Editing a minibinder against a bacterial nitroreductase

The starting design is a 63-residue minibinder that rests its first and third helices against a putative bacterial NAD(P)H nitroreductase. All structures and outcomes here are computational predictions, not assay results.

Target: MQPPSIHQLIRTRRTIKPAQMDARPIDRDQIQTLLEDANWAPTHGLTEPWRFTVFLGDARKRLAQMLAQTYREITPPGEFKQNKFDSFAVNPTLAPLVIAIGMKRQPSKKISEIDEIAAVACAVQNIHLSATALGLGGFWSSNPAACSDAMRNFVGLGEEDRVLGLFYVGYPATDWPAGTRQPIADKVRWETE

Starting design: MTNIEKNIKIGRKLDPNFDAEVFEALLEKYAAQYEGPSDEDWKSIFNAAAREYLEMVEEKEKQ

Co-folded model of the target and the binder:
């Protein structure tokens, strides 16, 4: 069996939401492979700002409780929605693996925060592509509760650090979804002179 | 497959000691709040039932 080309792998990557994942566990060796591949992301100044907190088993229930509680605490009373609270209380338990996506700010601040956020995004994209090669889907959720100060404290990061969301990983319970994109030509400007 | 059966299948992920009879009763409880639930309503029904189910599991573990 020939492996897919890098182009095929990139173009077949899909979001799979937690409710669309089946119950199969992810092997610890596969989780390690995802994290190793994340660690090869480029970083300006080699700051390597990514910090991953891995939630497995019962830890996912405590994450769900914290996420739902945070949603209640940060949401103005007139904007609170019970169905949203319920989804936060449940979704982390529907994926076999949840990763909190942390960013540690380098103390000197010579490297801009946007460069460190971009480096973490590159690391997460490496996870997504590595997961695709293993038959896994992913979902990066970046709602205010997941990116909150409470979440930052929950995963042991400092005041100048950030959580950029939660990344859910699991095997699809259904067929691999089709994908579409608008033409790339509409998003490219060529400067040749 | 009925909406109850579909949602029980998903709900098995909630806990290694999943009790399908308890979860079915929770799904029926929340579905009863609707006249002919839509597909979108079933997402809300599932999440409410699942949240309550997880609260019951947590309460048992504290004992």
């Amino acid at each position: 069996m020939q492996p897919p080309s890098i182009h095929q792998l990139i173009r077949t990557r899909r979001t799979i939401k937690p409710a669309q994942m089946d119950a199969r566990p992810i092997d610890r060796d596969q989780i390690q492979t995802l994290l190793e591949d994340a660690n090869w992301a480029p970083t300006h100044g080699l700051t390597e700002p990514w910090r991953f907190t891995v939630f497995l088993g019962d830890a996912r229930k405590r994450l769900a409780q914290m996420l739902a509680q945070t949603y209640r605490e940060i949401t103005p009373p007139g904007e609170f929605k019970q169905n949203k609270f319920d989804s936060f209380a449940v979704n982390p338990t529907l994926a076999p693996l949840v990763i909190a996506i942390g960013m540690k700010r380098q103390p000197s601040k010579k490297i801009s925060e946007i460069d460190e956020i971009a480096a973490v995004a590159c690391a997460v994209q490496n996870i997504h592509l590595s997961a695709t090669a293993l038959g896994l889907g992913g979902f990066w959720s970046s709602n205010p509760a997941a990116c909150s100060d409470a979440m930052r404290n929950f995963v042991g990061l400092g005041e100048e650090d950030r959580v950029l969301g939660l990344f859910y990983v699991g095997y699809p319970a259904t067929d691999w979804p089709a994908g579409t994109r608008q033409p790339i030509a509409d998003k490219v400007r060529w400067e040749t002179e | 497959m009925t909406n109850i059966e579909k949602n029980i299948k998903i709900g098995r992920k909630l806990d290694p000691n999943f009790d399908a009879e308890v979860f079915e009763a929770l799904l029926e409880k929340y579905a009863a709040q609707y006249e002919g639930p839509s597909d979108e309503d079933w997402k809300s029904i599932f999440n409410a039932a699942a949240r309550e189910y997880l609260e019951m599991v947590e309460e048992k573990e504290k004992q």

The binder's third helix lies along the target's helical stretch from Phe85 to Leu94, while its first helix reaches the loop from Pro18 to Ala23. Between those helices, the binder's Asp15 forms a salt bridge with target Lys61. Each trial is compared with the working design, the best so far.

Problem: What happens when the binder's third helix takes Ser44 to Glu?

Solution: The calculation strongly disfavors it. Ser44 only grazes target Asn83, yet with Glu no reliable binding position emerges. That faint contact does not explain the loss.

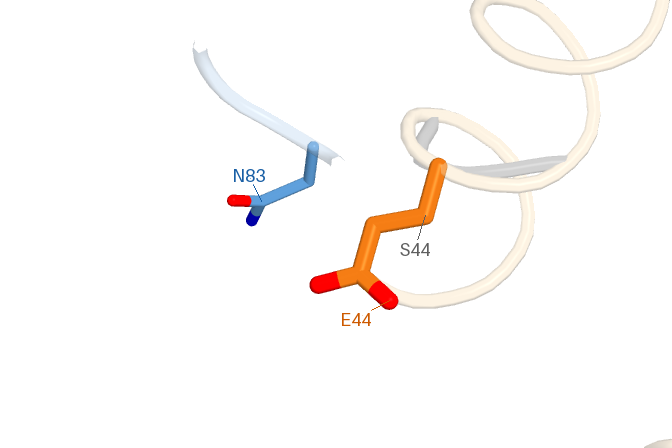
Ser44 to Glu near target Asn83, overlaid on the earlier pose, with the old side chain gray, the new orange and target residues blue. Throughout, dashed lines are the polar contacts of just the one model drawn; the text follows the consensus of the predictions, so the two can differ.

Problem: How does Lys13 to Glu fare in the first helix?

Solution: It is heavily disfavored, with no dependable pose. Lys13 hydrogen-bonds to the backbone of target Pro18, Met21 and Leu94 and lies against Asp22 and Ala23. Glu cannot donate such bonds, a likely cause.

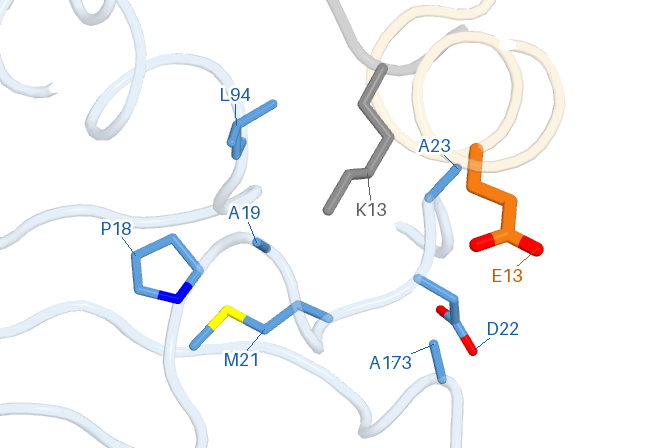
Lys13 to Glu, overlaid on the earlier pose, with target Pro18, Met21 and Leu94.

Problem: What about Leu14 to Tyr, Arg51 to Tyr and Glu58 to Leu together?

Solution: The set is strongly disfavored, and its placement is uncertain. It enlarges a lightly touching first-helix residue and removes both Arg51's salt bridge to target Asp86 and Glu58's hydrogen bond to target Gln65. Their effects cannot be separated.

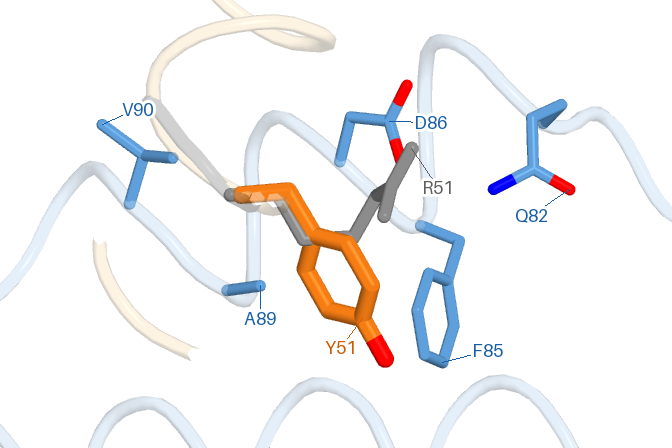
Arg51 to Tyr, overlaid on the earlier pose, with target Phe85, Asp86 and Ala89.

Problem: And Arg51 to Leu alone?

Solution: The calculation disfavors it by a wide margin. Leu still meets target Asp86 and Ala89 but loses the salt bridge and the contact with Phe85, while the binder's Leu54 parts from target Val90. Arginine's charge and reach both appear useful.

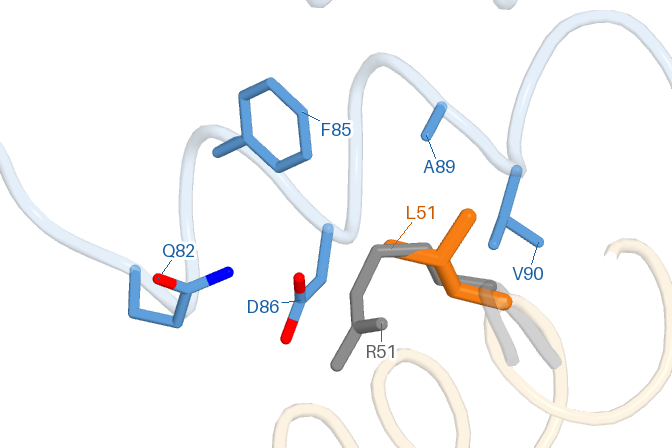
Arg51 to Leu beside target Phe85, Asp86 and Ala89.

Problem: What comes of Leu14 to Met, Pro16 to Glu and Asn47 to Trp?

Solution: They are sharply disfavored, leaving no trustworthy pose. Leu14 and the loop residue Pro16 only brush the target, while Asn47 in the third helix rests on target Asp86 and Ser87. Tryptophan may be too bulky, but any of the edits could be responsible.

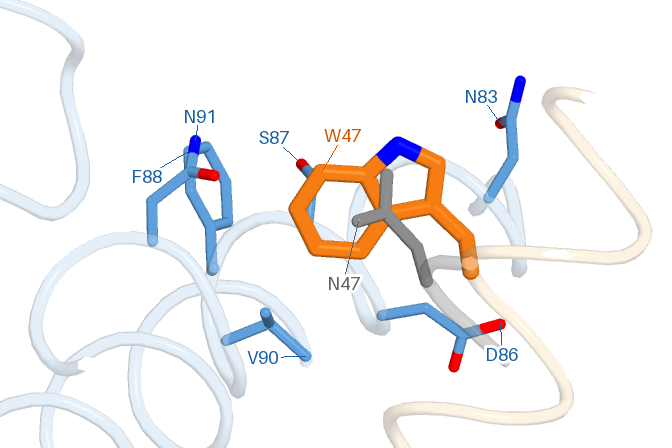
Asn47 to Trp, overlaid on the earlier pose, with target Asp86 and Ser87.

Problem: How does Leu14 to Phe do by itself?

Solution: It is strongly disfavored, and the binder cannot be placed reliably. Leu14 sits lightly against target Lys61, Val90, Thr93 and Leu94. Perhaps that space cannot accommodate a rigid ring.

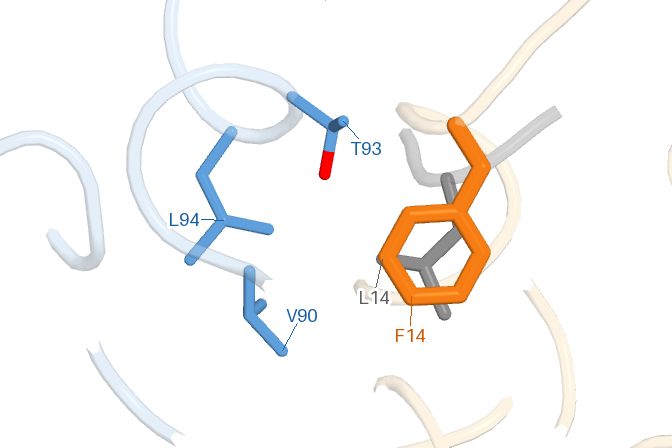
Leu14 to Phe near target Val90, Thr93 and Leu94.

Problem: What does Asn47 to Tyr do?

Solution: The calculation favors it, and it enters the working design. Tyr keeps the contacts with target Asp86 and Ser87, extends to Val90, Asn91 and Leu94, and hydrogen-bonds to Asn91. A ring with a polar tip seems suited to this partly hydrophobic, partly polar surface.

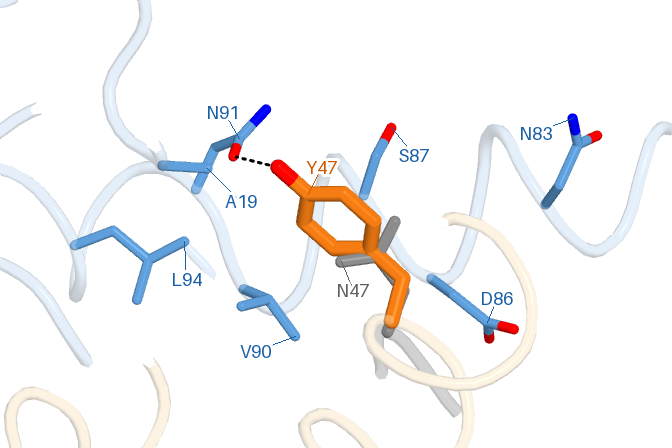
Asn47 to Tyr with target Asp86, Ser87, Val90, Asn91 and Leu94.

Problem: What follows from Pro16 to Asp, Ser44 to Asp and Glu61 to Lys?

Solution: The combination is favored, and all three edits carry forward. Position 16 has no lasting target contact before or after, and Asp44 grazes target Asn83 as Ser did. The binder's residue 61, in the third helix, trades a salt bridge with target Lys61 for one with target Asp58, though it now sits near a like charge. The new pairing may help, but no edit is isolated. Accepting Asp44 suggests that charge alone does not explain the Glu44 result.

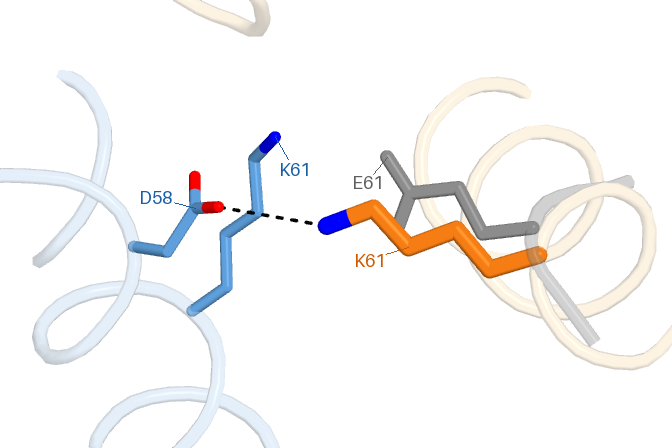
The binder's Glu61 to Lys beside target Asp58 and Lys61.

Problem: How is Ala50 to Ser received in the third helix?

Solution: It is disfavored by the calculation. Both side chains touch target Val90, so the cost may come from placing a hydroxyl against a hydrophobic surface.

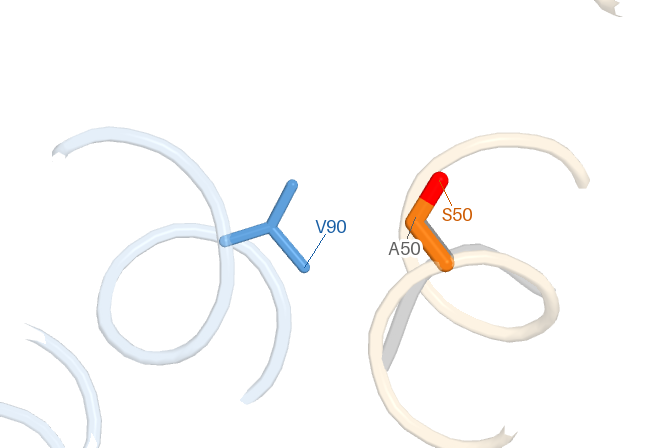
Ala50 to Ser facing target Val90.

Problem: What about Glu58 to Asp, farther along that helix?

Solution: The calculation is essentially indifferent, so Glu58 stays. In the working design Glu58 now only skims target Gln65. Asp makes a hydrogen bond to it, without an evident net gain.

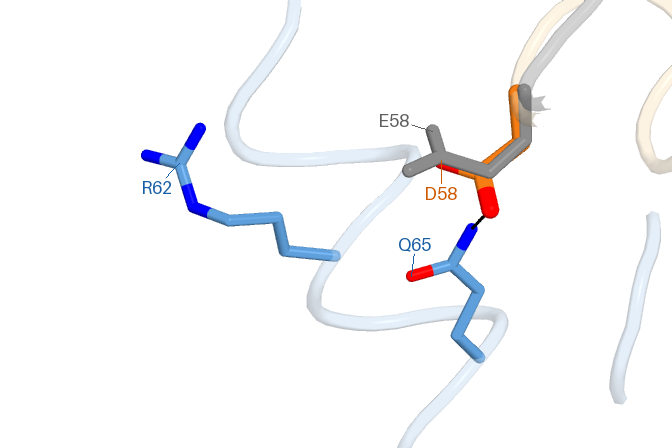
Glu58 to Asp near target Arg62 and Gln65.

Problem: What happens with Ala50 to Val?

Solution: This is heavily disfavored, with no credible pose. Ala50 already meets target Val90, and a branched side chain probably crowds it. Valine also suits helices less well.

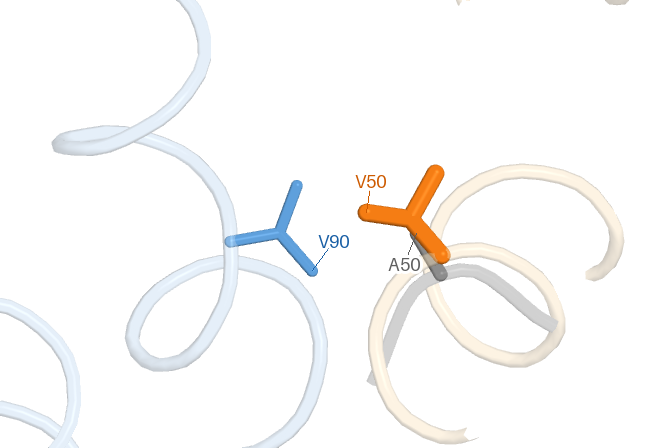
Ala50 to Val facing target Val90.

Problem: How do Phe46 to Tyr, Arg51 to Asn and Glu58 to Ser fare?

Solution: The calculation strongly disfavors them and settles on no reliable placement. They add a hydroxyl to the ring touching target Leu94, remove the salt bridge to target Asp86 and shorten the residue near target Gln65. Losing arginine may suffice, given the Leu51 result, but this trial cannot apportion the loss.

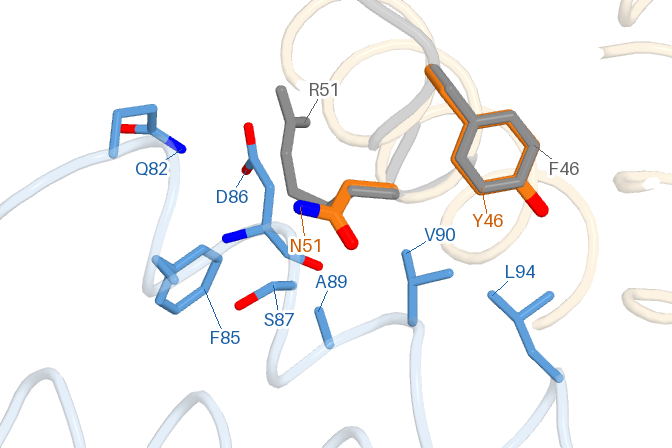
Arg51 to Asn and Phe46 to Tyr, overlaid on the earlier pose, with target Asp86 and Leu94.

Problem: What is the effect of Tyr47 to Phe?

Solution: It is disfavored by a large margin. Phe touches the same target residues, Asp86, Ser87, Val90, Asn91 and Leu94, but lacks the hydrogen bond to Asn91. The hydroxyl therefore seems central to tyrosine's advantage.

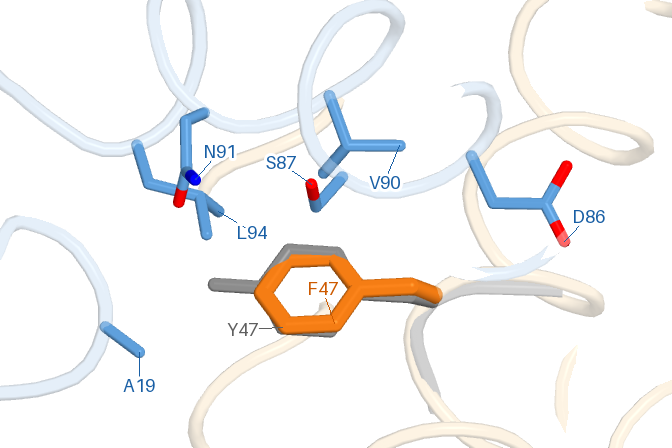
Tyr47 to Phe with target Ser87, Val90 and Asn91.

Problem: What about Ile10 to Trp, Lys13 to Met and Leu54 to Phe?

Solution: The trio is sharply disfavored, and no dependable pose remains. Rings replace Ile10, which brushes target Ala19 and Leu94, and Leu54, which rests on target Val90 and Thr93. Met also cannot make Lys13's hydrogen bonds. Crowding, lost bonds or both could be responsible.

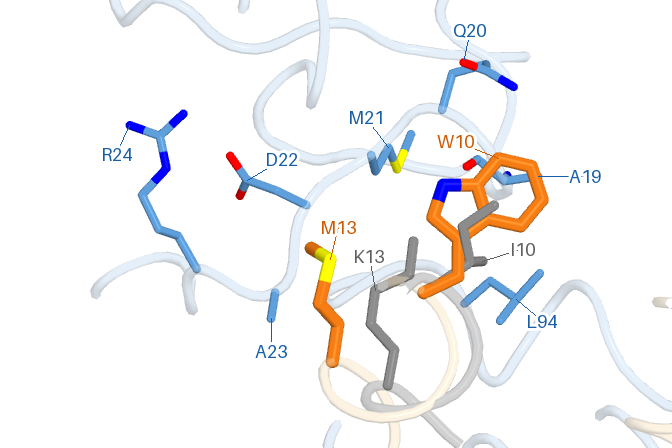
Lys13 to Met and Ile10 to Trp, overlaid on the earlier pose, with target Ala19, Met21 and Leu94.

Problem: What results from Leu14 to Ala, Arg51 to Glu and Leu54 to Glu?

Solution: The calculation strongly disfavors the set and cannot place it reliably. In the earlier pose, Glu51 would face a like charge in target Asp86, Glu54 would bring charge against target Val90, and Ala14 might leave a gap. Each is a plausible contributor.

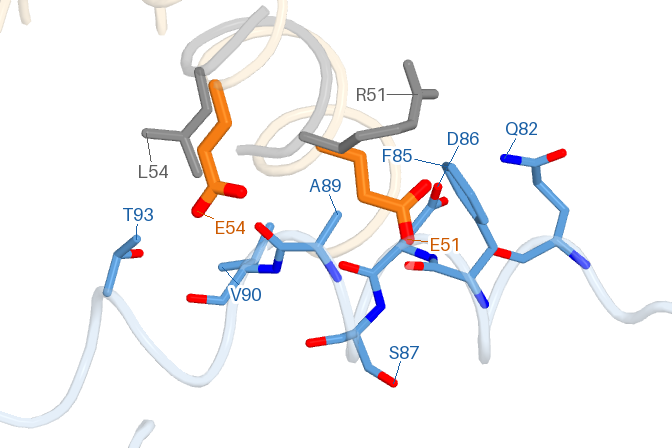
Arg51 to Glu and Leu54 to Glu, overlaid on the earlier pose, with target Asp86, Val90 and Thr93.

The best design overall carries Pro16 to Asp, Ser44 to Asp, Asn47 to Tyr and Glu61 to Lys. The calculation strongly favors it over the start and models its interface with confidence.

Final design: MTNIEKNIKIGRKLDDNFDAEVFEALLEKYAAQYEGPSDEDWKDIFYAAAREYLEMVEEKKKQ

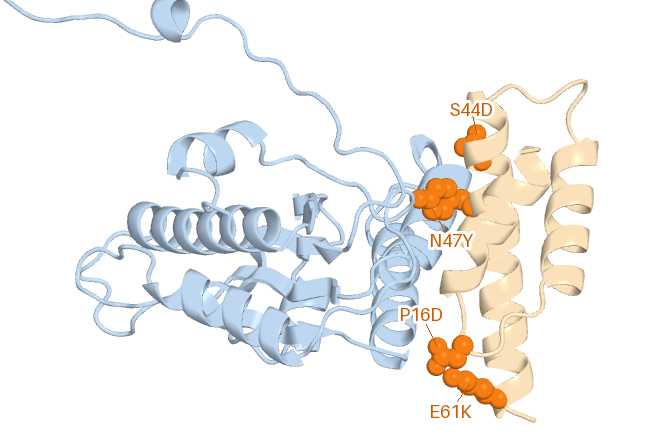
The final complex, with the target pale blue, the binder pale orange and side chains that differ from the start as orange spheres.

For this target, the predictions favor a binder with Lys at 13 to hydrogen-bond to the target backbone, Tyr at 47 to cover the helix and bond to target Asn91, and Arg at 51 to pair with target Asp86. Small, nonpolar Ala at 50 suits target Val90. The binder's Phe46 and Leu54 complete the hydrophobic contact, and its Asp15 and Lys61 supply salt bridges, though none of these is tested alone. Position 58 accepts either Glu or Asp.

The predictions argue against reversing the charge at 13, giving up Arg51, removing Tyr47's hydroxyl, or adding bulk or polarity at 50. Even lightly touching positions call for care, since Phe at 14 and Glu at 44 are each strongly disfavored.